Client: The target is a DUF2218 domain-containing protein from Qipengyuania citrea: MTVVSQARVPTPHARKYALQLGRHWQHNLAVEESGDMRRITFPRDARGAAWSGDALVTLQPEDGILLCRIEASEPGQLEGLKGAVERHVARFAFREDGLSYDWEDVASGEPGASE

The starting antibody Fv, numbered sequentially along each chain, is: VH: EVQLVQSGAEVKKPGASVKVSCKASGYTFLNHDIYWVRQAPGQGLEWIGEIDPDFYLENFNEKFKSRATLTVDTSTSTAYLELSSLRSEDTAVYYCARDFSMSYWGQGTLVTVSS VL: DIQMTQSPSSLSASVGDRVTITCKASQNIDDDLAWFQQKPGKAPKGLIRSASNLLSGVPSRFSGSGSGTDFTLTISSLQPEDFATYYCQQFYSSPFTFGQGTKVEIK

The two are predicted to dock like this:
């Protein structure tokens, strides 16, 4: 079962942050590239955890927007990765007055998603 | 206030190992990487590596990768550098610093390797 | 690895002089460059990040410029406390290498 969230982060530096984070994480994690898009796989056992599956973080630069999408195996993994994305972007975002993350949890269309 | 306080000076023989600690305070430890840098007597600065305490992700200067280990203990907000198979050219002051901006530095730890 | 080459390796100057130190990267690093000051027996102190952004508490006589491969640190009017060794560092791609340093000495 997959839980998903995404945030559209207004910034003129979206491309720079995506590329910088891709270079930062590629030393330890699988990073897929498509143009300026970076997709990072976070293993289920990262930090000694035992999540039910790996997670994906997609950083997609758009005009004036960094689209951040997280696909996780469990809600706890998802919430942890929201924090990680924000913290890691912040390292490069010293010129900003803070970035606005409006995380919107999105149903994955799971047929078993019921009470 | 942000502080990085390092362990005391060490004297080692060639072939030994050394472990330098860096205790952080005044900020949320998981929010920032710890960088390790050294400076041999009369020489410049050399980046050893970094550790991301959020995901326990290590990244090394290839020169040190086979001999260096970076760890963190989040319960004590402490980072560690361990360097093995010491040689006389490893004699240096070892610094921890916070993030790539490196605006906060530890006081340095002198490691002397002599026969 | 990205090599960072500083010029000059050392210089002698008088109080009040304009001092210029250059740093050249072996490949494009955009503006991912920082400048540090180090006095003997002390940890380095950050001056500038992202080529031109002065860190808090750093005197306005310090300035940085450049992008791509060629970068400059300028001290507009050298003060007695500015006699130190200056380093550049790239943080574009690991390993995050430093220049070899530029020692600024009193004439």
């Amino acid at each position: 079962m997959t839980v998903v969230s995404q945030a559209r982060v207004p910034t003129p530096h979206a491309r720079k942050y995506a590329l910088q984070l891709g270079r930062h994480w590629q030393h330890n994690l699988a990073v897929e590239e498509s143009g300026d898009m970076r997709r990072i796989t976070f293993p289920r056992d990262a930090r000694g955890a035992a999540w039910s599956g790996d997670a994906l973080v997609t950083l997609q630069p758009e005009d004036g927007i960094l689209l951040c999408r997280i696909e996780a195996s469990e809600p706890g993994q998802l919430e942890g990765l929201k924090g990680a994305v924000e913290r890691h972007v912040a390292r490069f975002a010293f010129r900003e007055d803070g970035l606005s993350y409006d995380w919107e949890d999105v149903a994955s269309g799971e047929p078993g998603a019921s009470e | 206030e942000v502080q990085l306080v390092q362990s005391g000076a060490e004297v080692k023989k060639p072939g030994a190992s050394v472990k330098v600690s860096c205790k952080a305070s005044g900020y949320t430890f998981l929010n920032h990487d710890i960088y390790w840098v050294r400076q041999a007597p009369g020489q410049g600065l050399e980046w050893i590596g970094e550790i991301d305490p959020d995901f326990y992700l290590e990244n090394f200067n290839e020169k040190f990768k086979s001999r260096a280990t970076l760890t963190v203990d989040t319960s004590t907000s402490t980072a560690y550098l361990e360097l093995s198979s010491l040689r006389s050219e490893d004699t240096a002051v070892y610094y921890c610093a916070r993030d790539f901006s490196m605006s906060y530095w530890g006081q340095g730890t002198l490691v002397t390797v002599s026969s | 690895d990205i090599q960072m080459t500083q010029s000059p390796s050392s210089l002698s100057a008088s109080v009040g002089d304009r001092v210029t130190i250059t740093c050249k990267a072996s490949q494009n690093i955009d503006d991912d460059l920082a400048w540090f000051q180090q006095k003997p027996g002390k940890a380095p102190k950050g001056l500038i990040r992202s080529a031109s952004n002065l860190l808090s508490g750093v005197p306005s006589r310090f300035s940085g410029s450049g992008s791509g491969t060629d970068f400059t640190l300028t001290i507009s009017s050298l003060q007695p406390e500015d006699f130190a060794t200056y380093y550049c560092q790239q943080f574009y791609s690991s390993p995050f290498t430093f220049g070899q340093g530029t020692k600024v000495e009193i004439k």

Consultant: All structures and binding changes here are predicted by computer rather than measured.

Client: Does heavy Leu57Ile weaken binding?

Consultant: No, predicted binding looks unaffected. In CDR-H2, leucine rests against target Asn28 and Leu29, while isoleucine meets Trp25 and Asn28. A similarly sized hydrophobic side chain seems simply to trade neighbors. We keep the starting sequence as the working design.

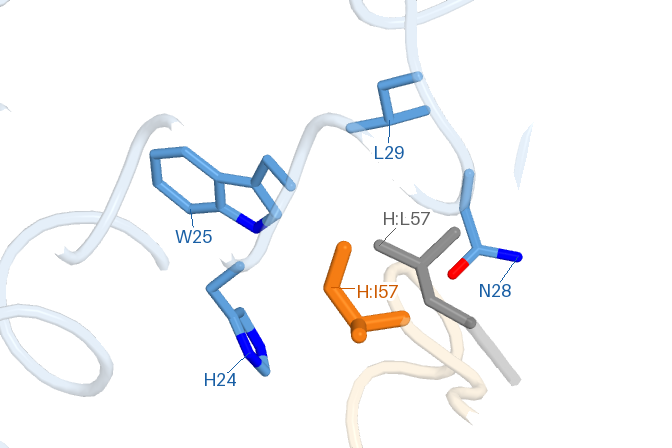
Heavy Leu57Ile near target His24, Trp25, Asn28 and Leu29, with the old side chain gray, the new one orange and target residues blue. Throughout, dashed lines are the polar contacts of just the one model drawn; a bond that most other predictions lack is treated as absent in the text.

Client: Is the interaction likely to be reinforced by heavy Asp52Asn/light Tyr92Asn?

Consultant: No, it is likely to be badly undermined. Heavy Asp52 hydrogen-bonds to target His88 and forms a salt bridge with Arg91. Light Tyr92, in CDR-L3, lies against target Arg23, with a backbone hydrogen bond too. The candidate has no reliable pose, so its contacts are unknown. Losing either the charge or the ring could matter, and we discard both replacements.

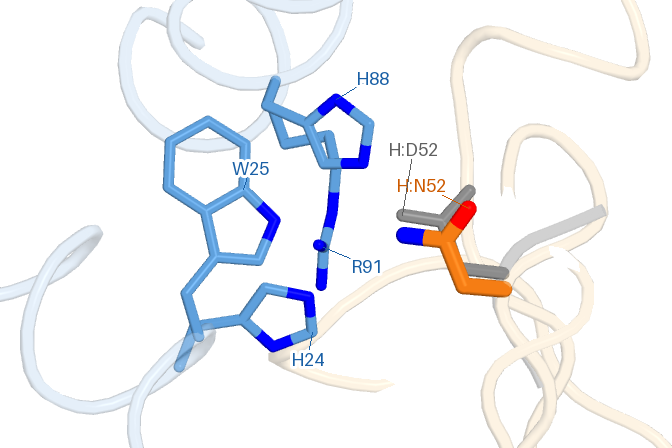
Heavy Asp52Asn with target His24, Trp25, His88 and Arg91.

Client: Does light Asp32Arg/Asn53Leu weaken the interaction?

Consultant: Yes, the prediction is far weaker, again without a trustworthy pose. Asp32 in CDR-L1 pairs with target Lys16 and Arg23 and hydrogen-bonds to Gln20, while Asn53 in CDR-L2 touches target Phe94. Arginine would plausibly be repelled by that positive patch, though the leucine may contribute. Neither stays.

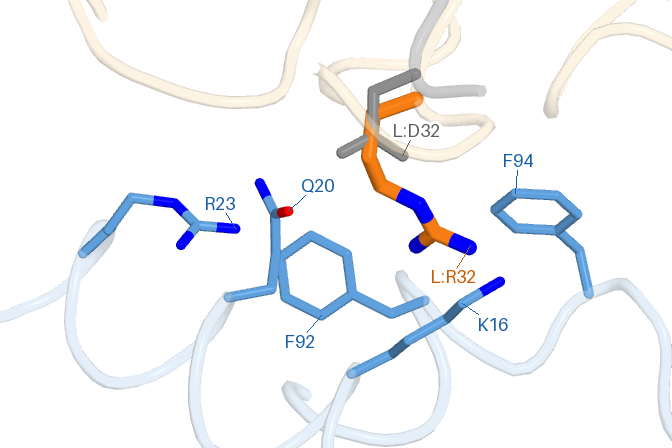
Light Asp32Arg with target Lys16, Gln20, Arg23, Phe92 and Phe94.

Client: After heavy Asp52Glu, does binding go down?

Consultant: No, it is predicted to stay level. The longer acid gives up the salt bridge to target Arg91 but hydrogen-bonds to both His24 and His88, and heavy Asn31 gains a hydrogen bond to target Arg87. These changes may offset one another. Aspartate remains.

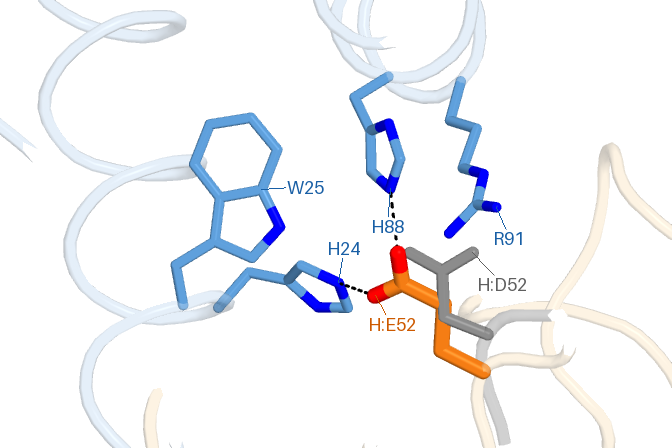
Heavy Asp52Glu beside target His24, Trp25, His88 and Arg91.

Client: Does light Asp31Glu/Ser94Gly weaken binding?

Consultant: Probably, though this prediction is uncertain. Asp31 forms salt bridges with target Lys16 and Arg95, and Ser94 hydrogen-bonds to target His27. Neither new residue holds a stable contact, and light Asn53 leaves target Phe94. Keeping a charge evidently need not preserve its pairing. We take neither replacement.

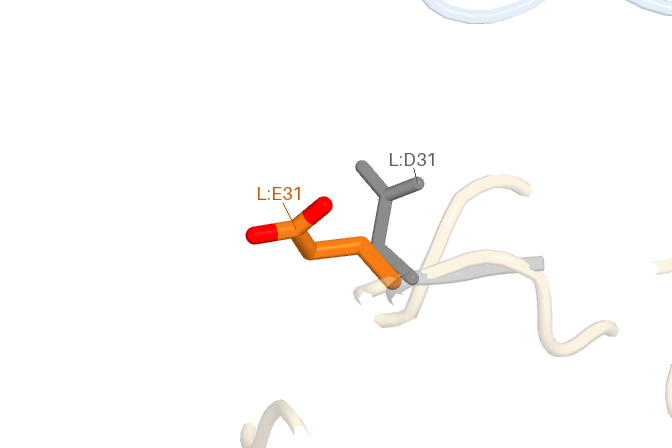
Light Asp31Glu, with the old binder overlaid on the new pose and no target residue near enough to draw.

Client: Is the interaction likely to be reinforced by heavy Glu58Pro/light Phe91Tyr?

Consultant: Yes, it is likely reinforced, and this becomes the working design. Proline keeps the backbone hydrogen bond that Glu58 makes to target Asn28. Light Tyr91 just grazes target Gln20, where phenylalanine has no lasting contact. Proline may stiffen CDR-H2, but such small contact changes neither explain the gain nor show which replacement provides it.

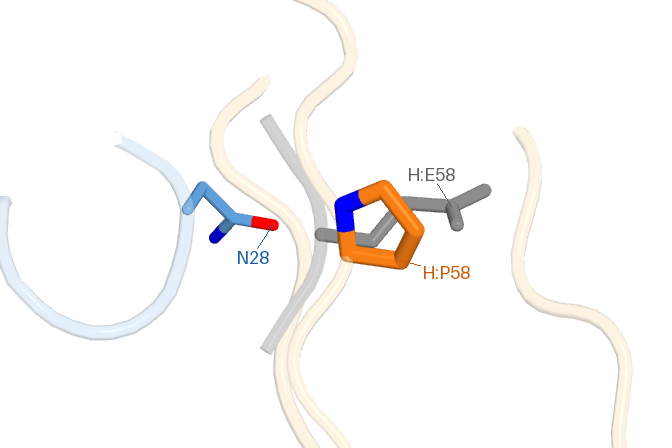
Heavy Glu58Pro next to target Asn28.

Client: Does heavy Leu57Tyr weaken the interaction?

Consultant: No, the modelled interaction tightens. Tyrosine lies against the same target loop residues as leucine, Asn28 and Leu29, and heavy Asp52 gains contact with target His24. A broad ring may cover this loop better than leucine or isoleucine can. Tyr57 joins the working design.

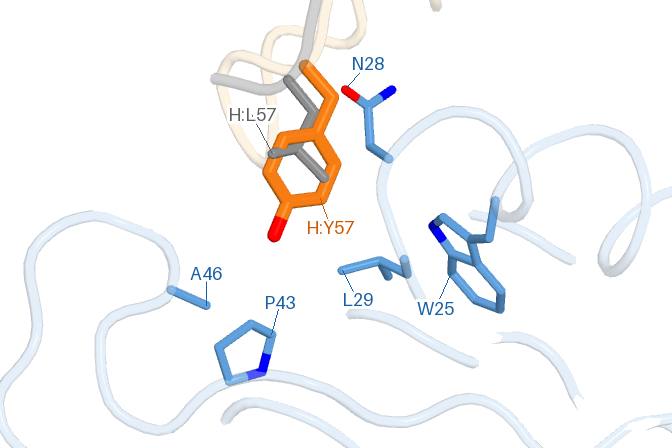
Heavy Leu57Tyr among target Trp25, Asn28, Leu29, Pro43 and Ala46.

Client: With heavy Leu30Ile/Pro53Thr, does binding go down?

Consultant: No, predicted binding goes up, and both are carried forward. In CDR-H1, Ile30 retains leucine's backbone hydrogen bond to target Arg91 and adds contact with Arg87. Thr53 brushes Arg91, which proline does not reliably reach, and heavy Asp33 settles against it too.

There are losses: heavy Asn31 and Asp54 give up backbone hydrogen bonds to target Arg91 and Arg47, respectively, and heavy Asp52 loses its salt bridge to Arg91. A closer fit along the arginines may outweigh these, but neither replacement can be credited alone.

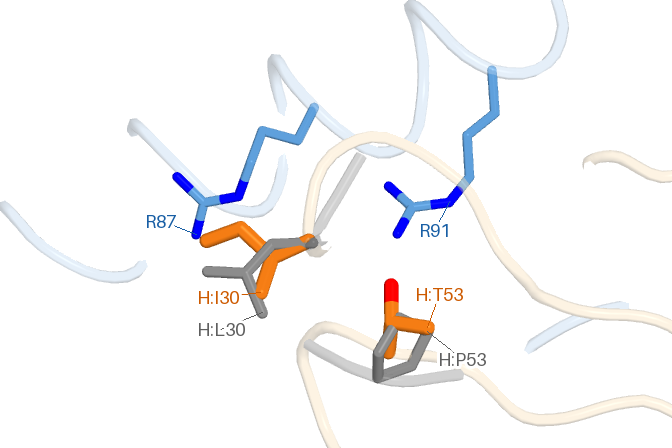
Heavy Leu30Ile/Pro53Thr with target Arg87 and Arg91.

Client: Does heavy Asp52Tyr/light Ser94Ile weaken binding?

Consultant: Yes, it is predicted to. Asp52 now hydrogen-bonds to target His24 and His88, whereas tyrosine bonds to the His24 backbone and leans on Trp25 and His88. Light Ile94 touches target His27 but cannot keep serine's hydrogen bond. Nearby contacts shift, and heavy Asp54 loses its salt bridge to target Arg47. The added bulk seems a poor exchange for those polar links, so we drop both.

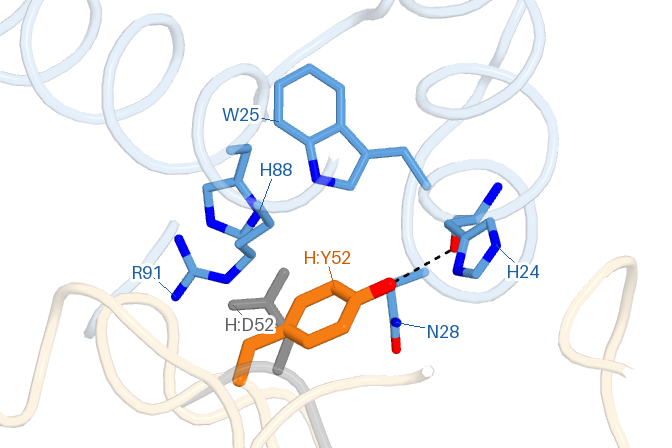
Heavy Asp52Tyr with target His24, Trp25, Asn28, His88 and Arg91.

Client: Is the interaction likely to be reinforced by light Ser93Asp?

Consultant: No, it is likely left as is. Serine has no persistent target contact. Aspartate reaches target Arg23 but forms no salt bridge, so merely placing an acid near an arginine appears insufficient. We keep serine.

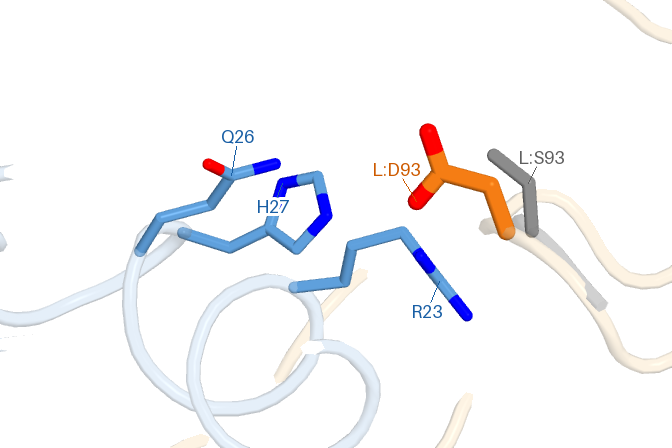
Light Ser93Asp near target Arg23, Gln26 and His27.

Client: Does heavy Asp33Trp/light Ser93Tyr weaken the interaction?

Consultant: Yes, it weakens the predicted interaction greatly. Tryptophan spreads over target His24, His88 and Arg91, but sacrifices Asp33's salt bridge to Arg91. Light Tyr93 adds contact with target Arg23. Meanwhile, the hydrogen bonds from heavy Ile30 to target Arg91 and from light Ser94 to target His27 disappear. Extra surface apparently cannot make up for these losses, and neither replacement stays.

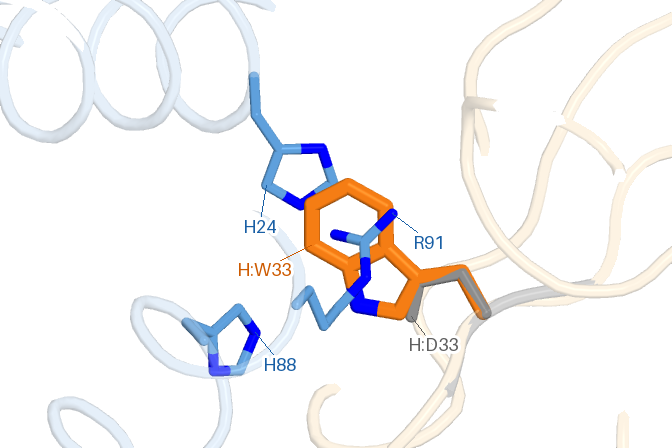
Heavy Asp33Trp with target His24, His88 and Arg91.

Client: After light Ser94Thr, does binding go down?

Consultant: No, it stays level in the prediction. Threonine also carries a hydroxyl and preserves the hydrogen bond to target His27, while its extra methyl brings no evident benefit. Serine remains.

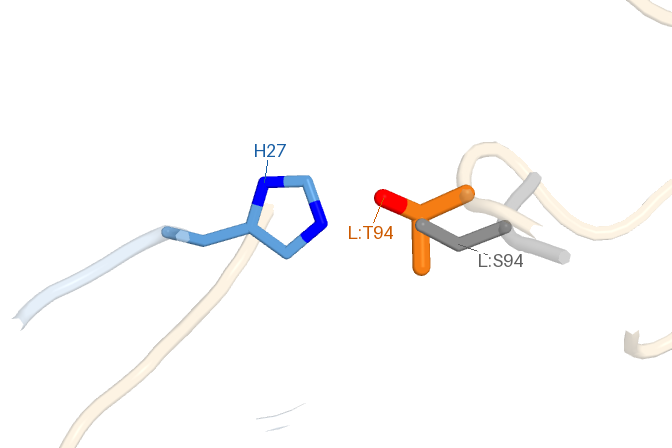
Light Ser94Thr beside target His27.

Client: Does heavy Pro58Ser weaken binding?

Consultant: No, computed binding looks unaffected. Serine makes the same backbone hydrogen bond to target Asn28 as proline and glutamate. That suggests proline's rigidity is not essential, although we retain it.

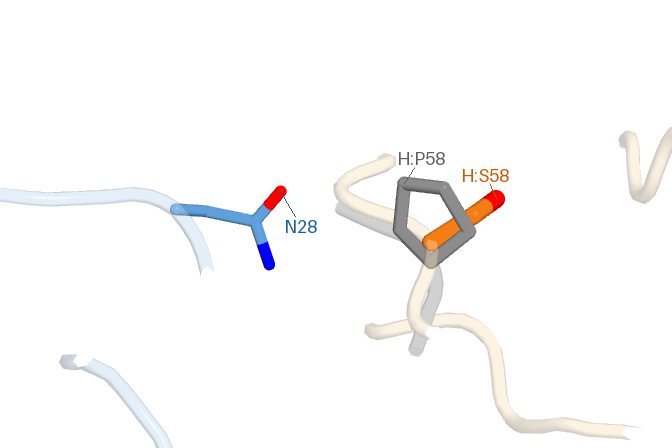
Heavy Pro58Ser beside target Asn28.

Client: Is the interaction likely to be reinforced by heavy Asp54Ile/light Tyr92His?

Consultant: No, it is likely undermined. Asp54 forms salt bridges with target Arg47 and Arg87. Isoleucine still touches Arg87 and bonds to Arg47 through the backbone, but offers no charge. Light His92 preserves tyrosine's contacts with target Arg23, although light Ser94 loses its hydrogen bond to target His27. The missing acid is the likelier cause, but it is not tested alone. We keep neither.

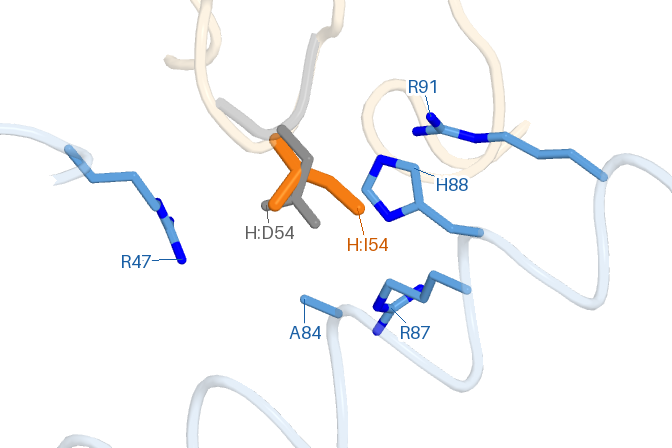
Heavy Asp54Ile among target Arg47, Ala84, Arg87, His88 and Arg91.

Client: Does light Tyr92Leu weaken the interaction?

Consultant: No, the modelled interaction is essentially unaffected. Leucine also rests against target Arg23 and maintains the backbone hydrogen bond, so an aromatic ring seems unnecessary. This hints that the heavy replacements matter more in the earlier pairs involving light Tyr92. Tyrosine stays.

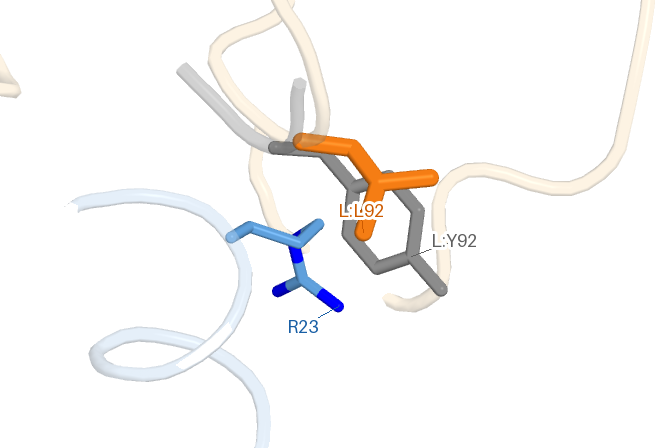
Light Tyr92Leu next to target Arg23.

Client: With heavy Asp52Ser/Phe55Val, does binding go down?

Consultant: Yes, predicted binding falls sharply. Phe55 nestles among target Phe42, Ala46, Arg47, Ala84 and His88, whereas valine only skims Arg47 and Ala84. Ser52 hardly reaches target His88 and loses aspartate's hydrogen bonds to the histidines. Heavy Asp54 gains a hydrogen bond to target His88 but loses its Arg47 salt bridge, and light Ser94 no longer bonds to target His27. Shrinking both residues probably leaves this site underfilled, so we discard the pair.

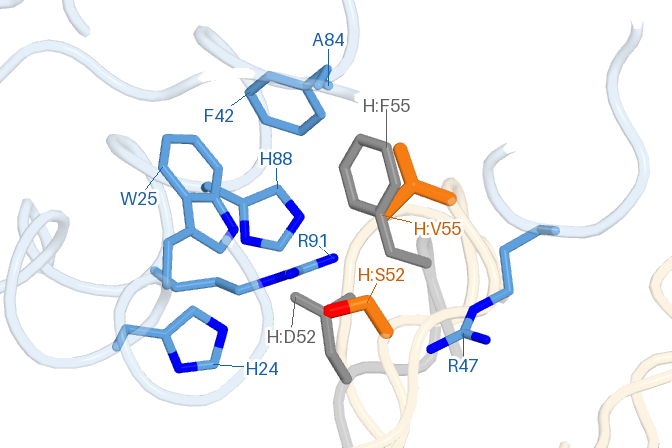
Heavy Asp52Ser/Phe55Val with target His24, Trp25, Phe42, Arg47, Ala84, His88 and Arg91.

Client: Does heavy Asn59Gly/light Asp32Leu weaken binding?

Consultant: Yes, the prediction is weaker. Heavy Asn59 touches and hydrogen-bonds to target His27. Glycine loses that contact, though heavy Glu50 picks up a hydrogen bond to the histidine. Light Leu32 lies against target Lys16 and Gln20 but cannot replace aspartate's salt bridge to Lys16. Either loss could be responsible, and the working design is unchanged.

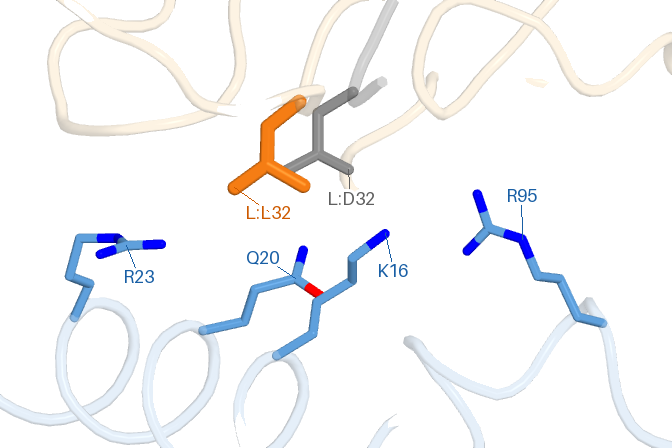
Light Asp32Leu with target Lys16, Gln20, Arg23 and Arg95.

Client: Which design comes out best overall?

Consultant: The one carrying heavy Leu30Ile/Pro53Thr/Leu57Tyr/Glu58Pro and light Phe91Tyr. It has a confidently modelled interface and is predicted to bind far better than the start.

Its sequence is: VH: EVQLVQSGAEVKKPGASVKVSCKASGYTFINHDIYWVRQAPGQGLEWIGEIDTDFYYPNFNEKFKSRATLTVDTSTSTAYLELSSLRSEDTAVYYCARDFSMSYWGQGTLVTVSS VL: DIQMTQSPSSLSASVGDRVTITCKASQNIDDDLAWFQQKPGKAPKGLIRSASNLLSGVPSRFSGSGSGTDFTLTISSLQPEDFATYYCQQYYSSPFTFGQGTKVEIK

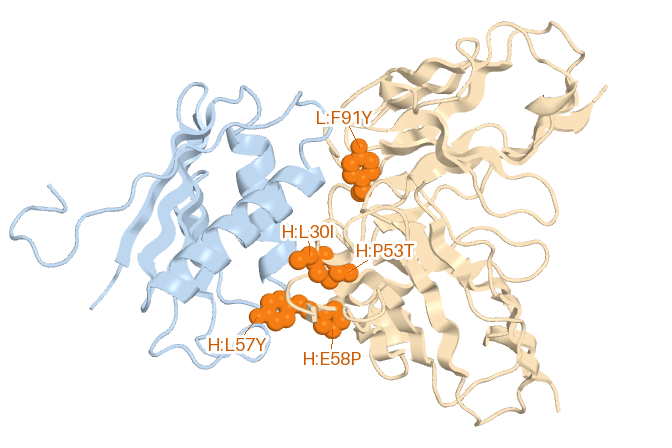
The whole final complex, with the target pale blue, the binder pale orange and side chains that differ from the start as orange spheres.

Client: What does this target want from a binder?

Consultant: The predictions favor acids facing its positive residues: heavy Asp33 for target Arg91, heavy Asp54 for Arg47 and Arg87, light Asp31 for Lys16 and Arg95, and light Asp32 for Lys16. Heavy position 52 suits aspartate or glutamate, bonding to target His24 and His88. Target His27 favors hydrogen-bonding partners, namely heavy Asn59 and serine or threonine at light position 94.

Aromatic rings supply much of the close fit. Heavy Phe55 fills the site around target Phe42 and Ala84, and heavy Phe100, never varied, meets target Phe92 and Phe94. Heavy Tyr57, against target Asn28 and Leu29, is the only replacement to improve predicted binding alone. Heavy position 58 and light position 92 bond through the backbone and allow some variety.

The predictions disfavor reversing or removing those acids' charges, lengthening light Asp31, shrinking heavy Phe55 and stripping away the hydrogen bonds to target His27. These warnings all come from paired replacements, so each is an inference. Together they favor improving the fit while preserving the charged and polar partners.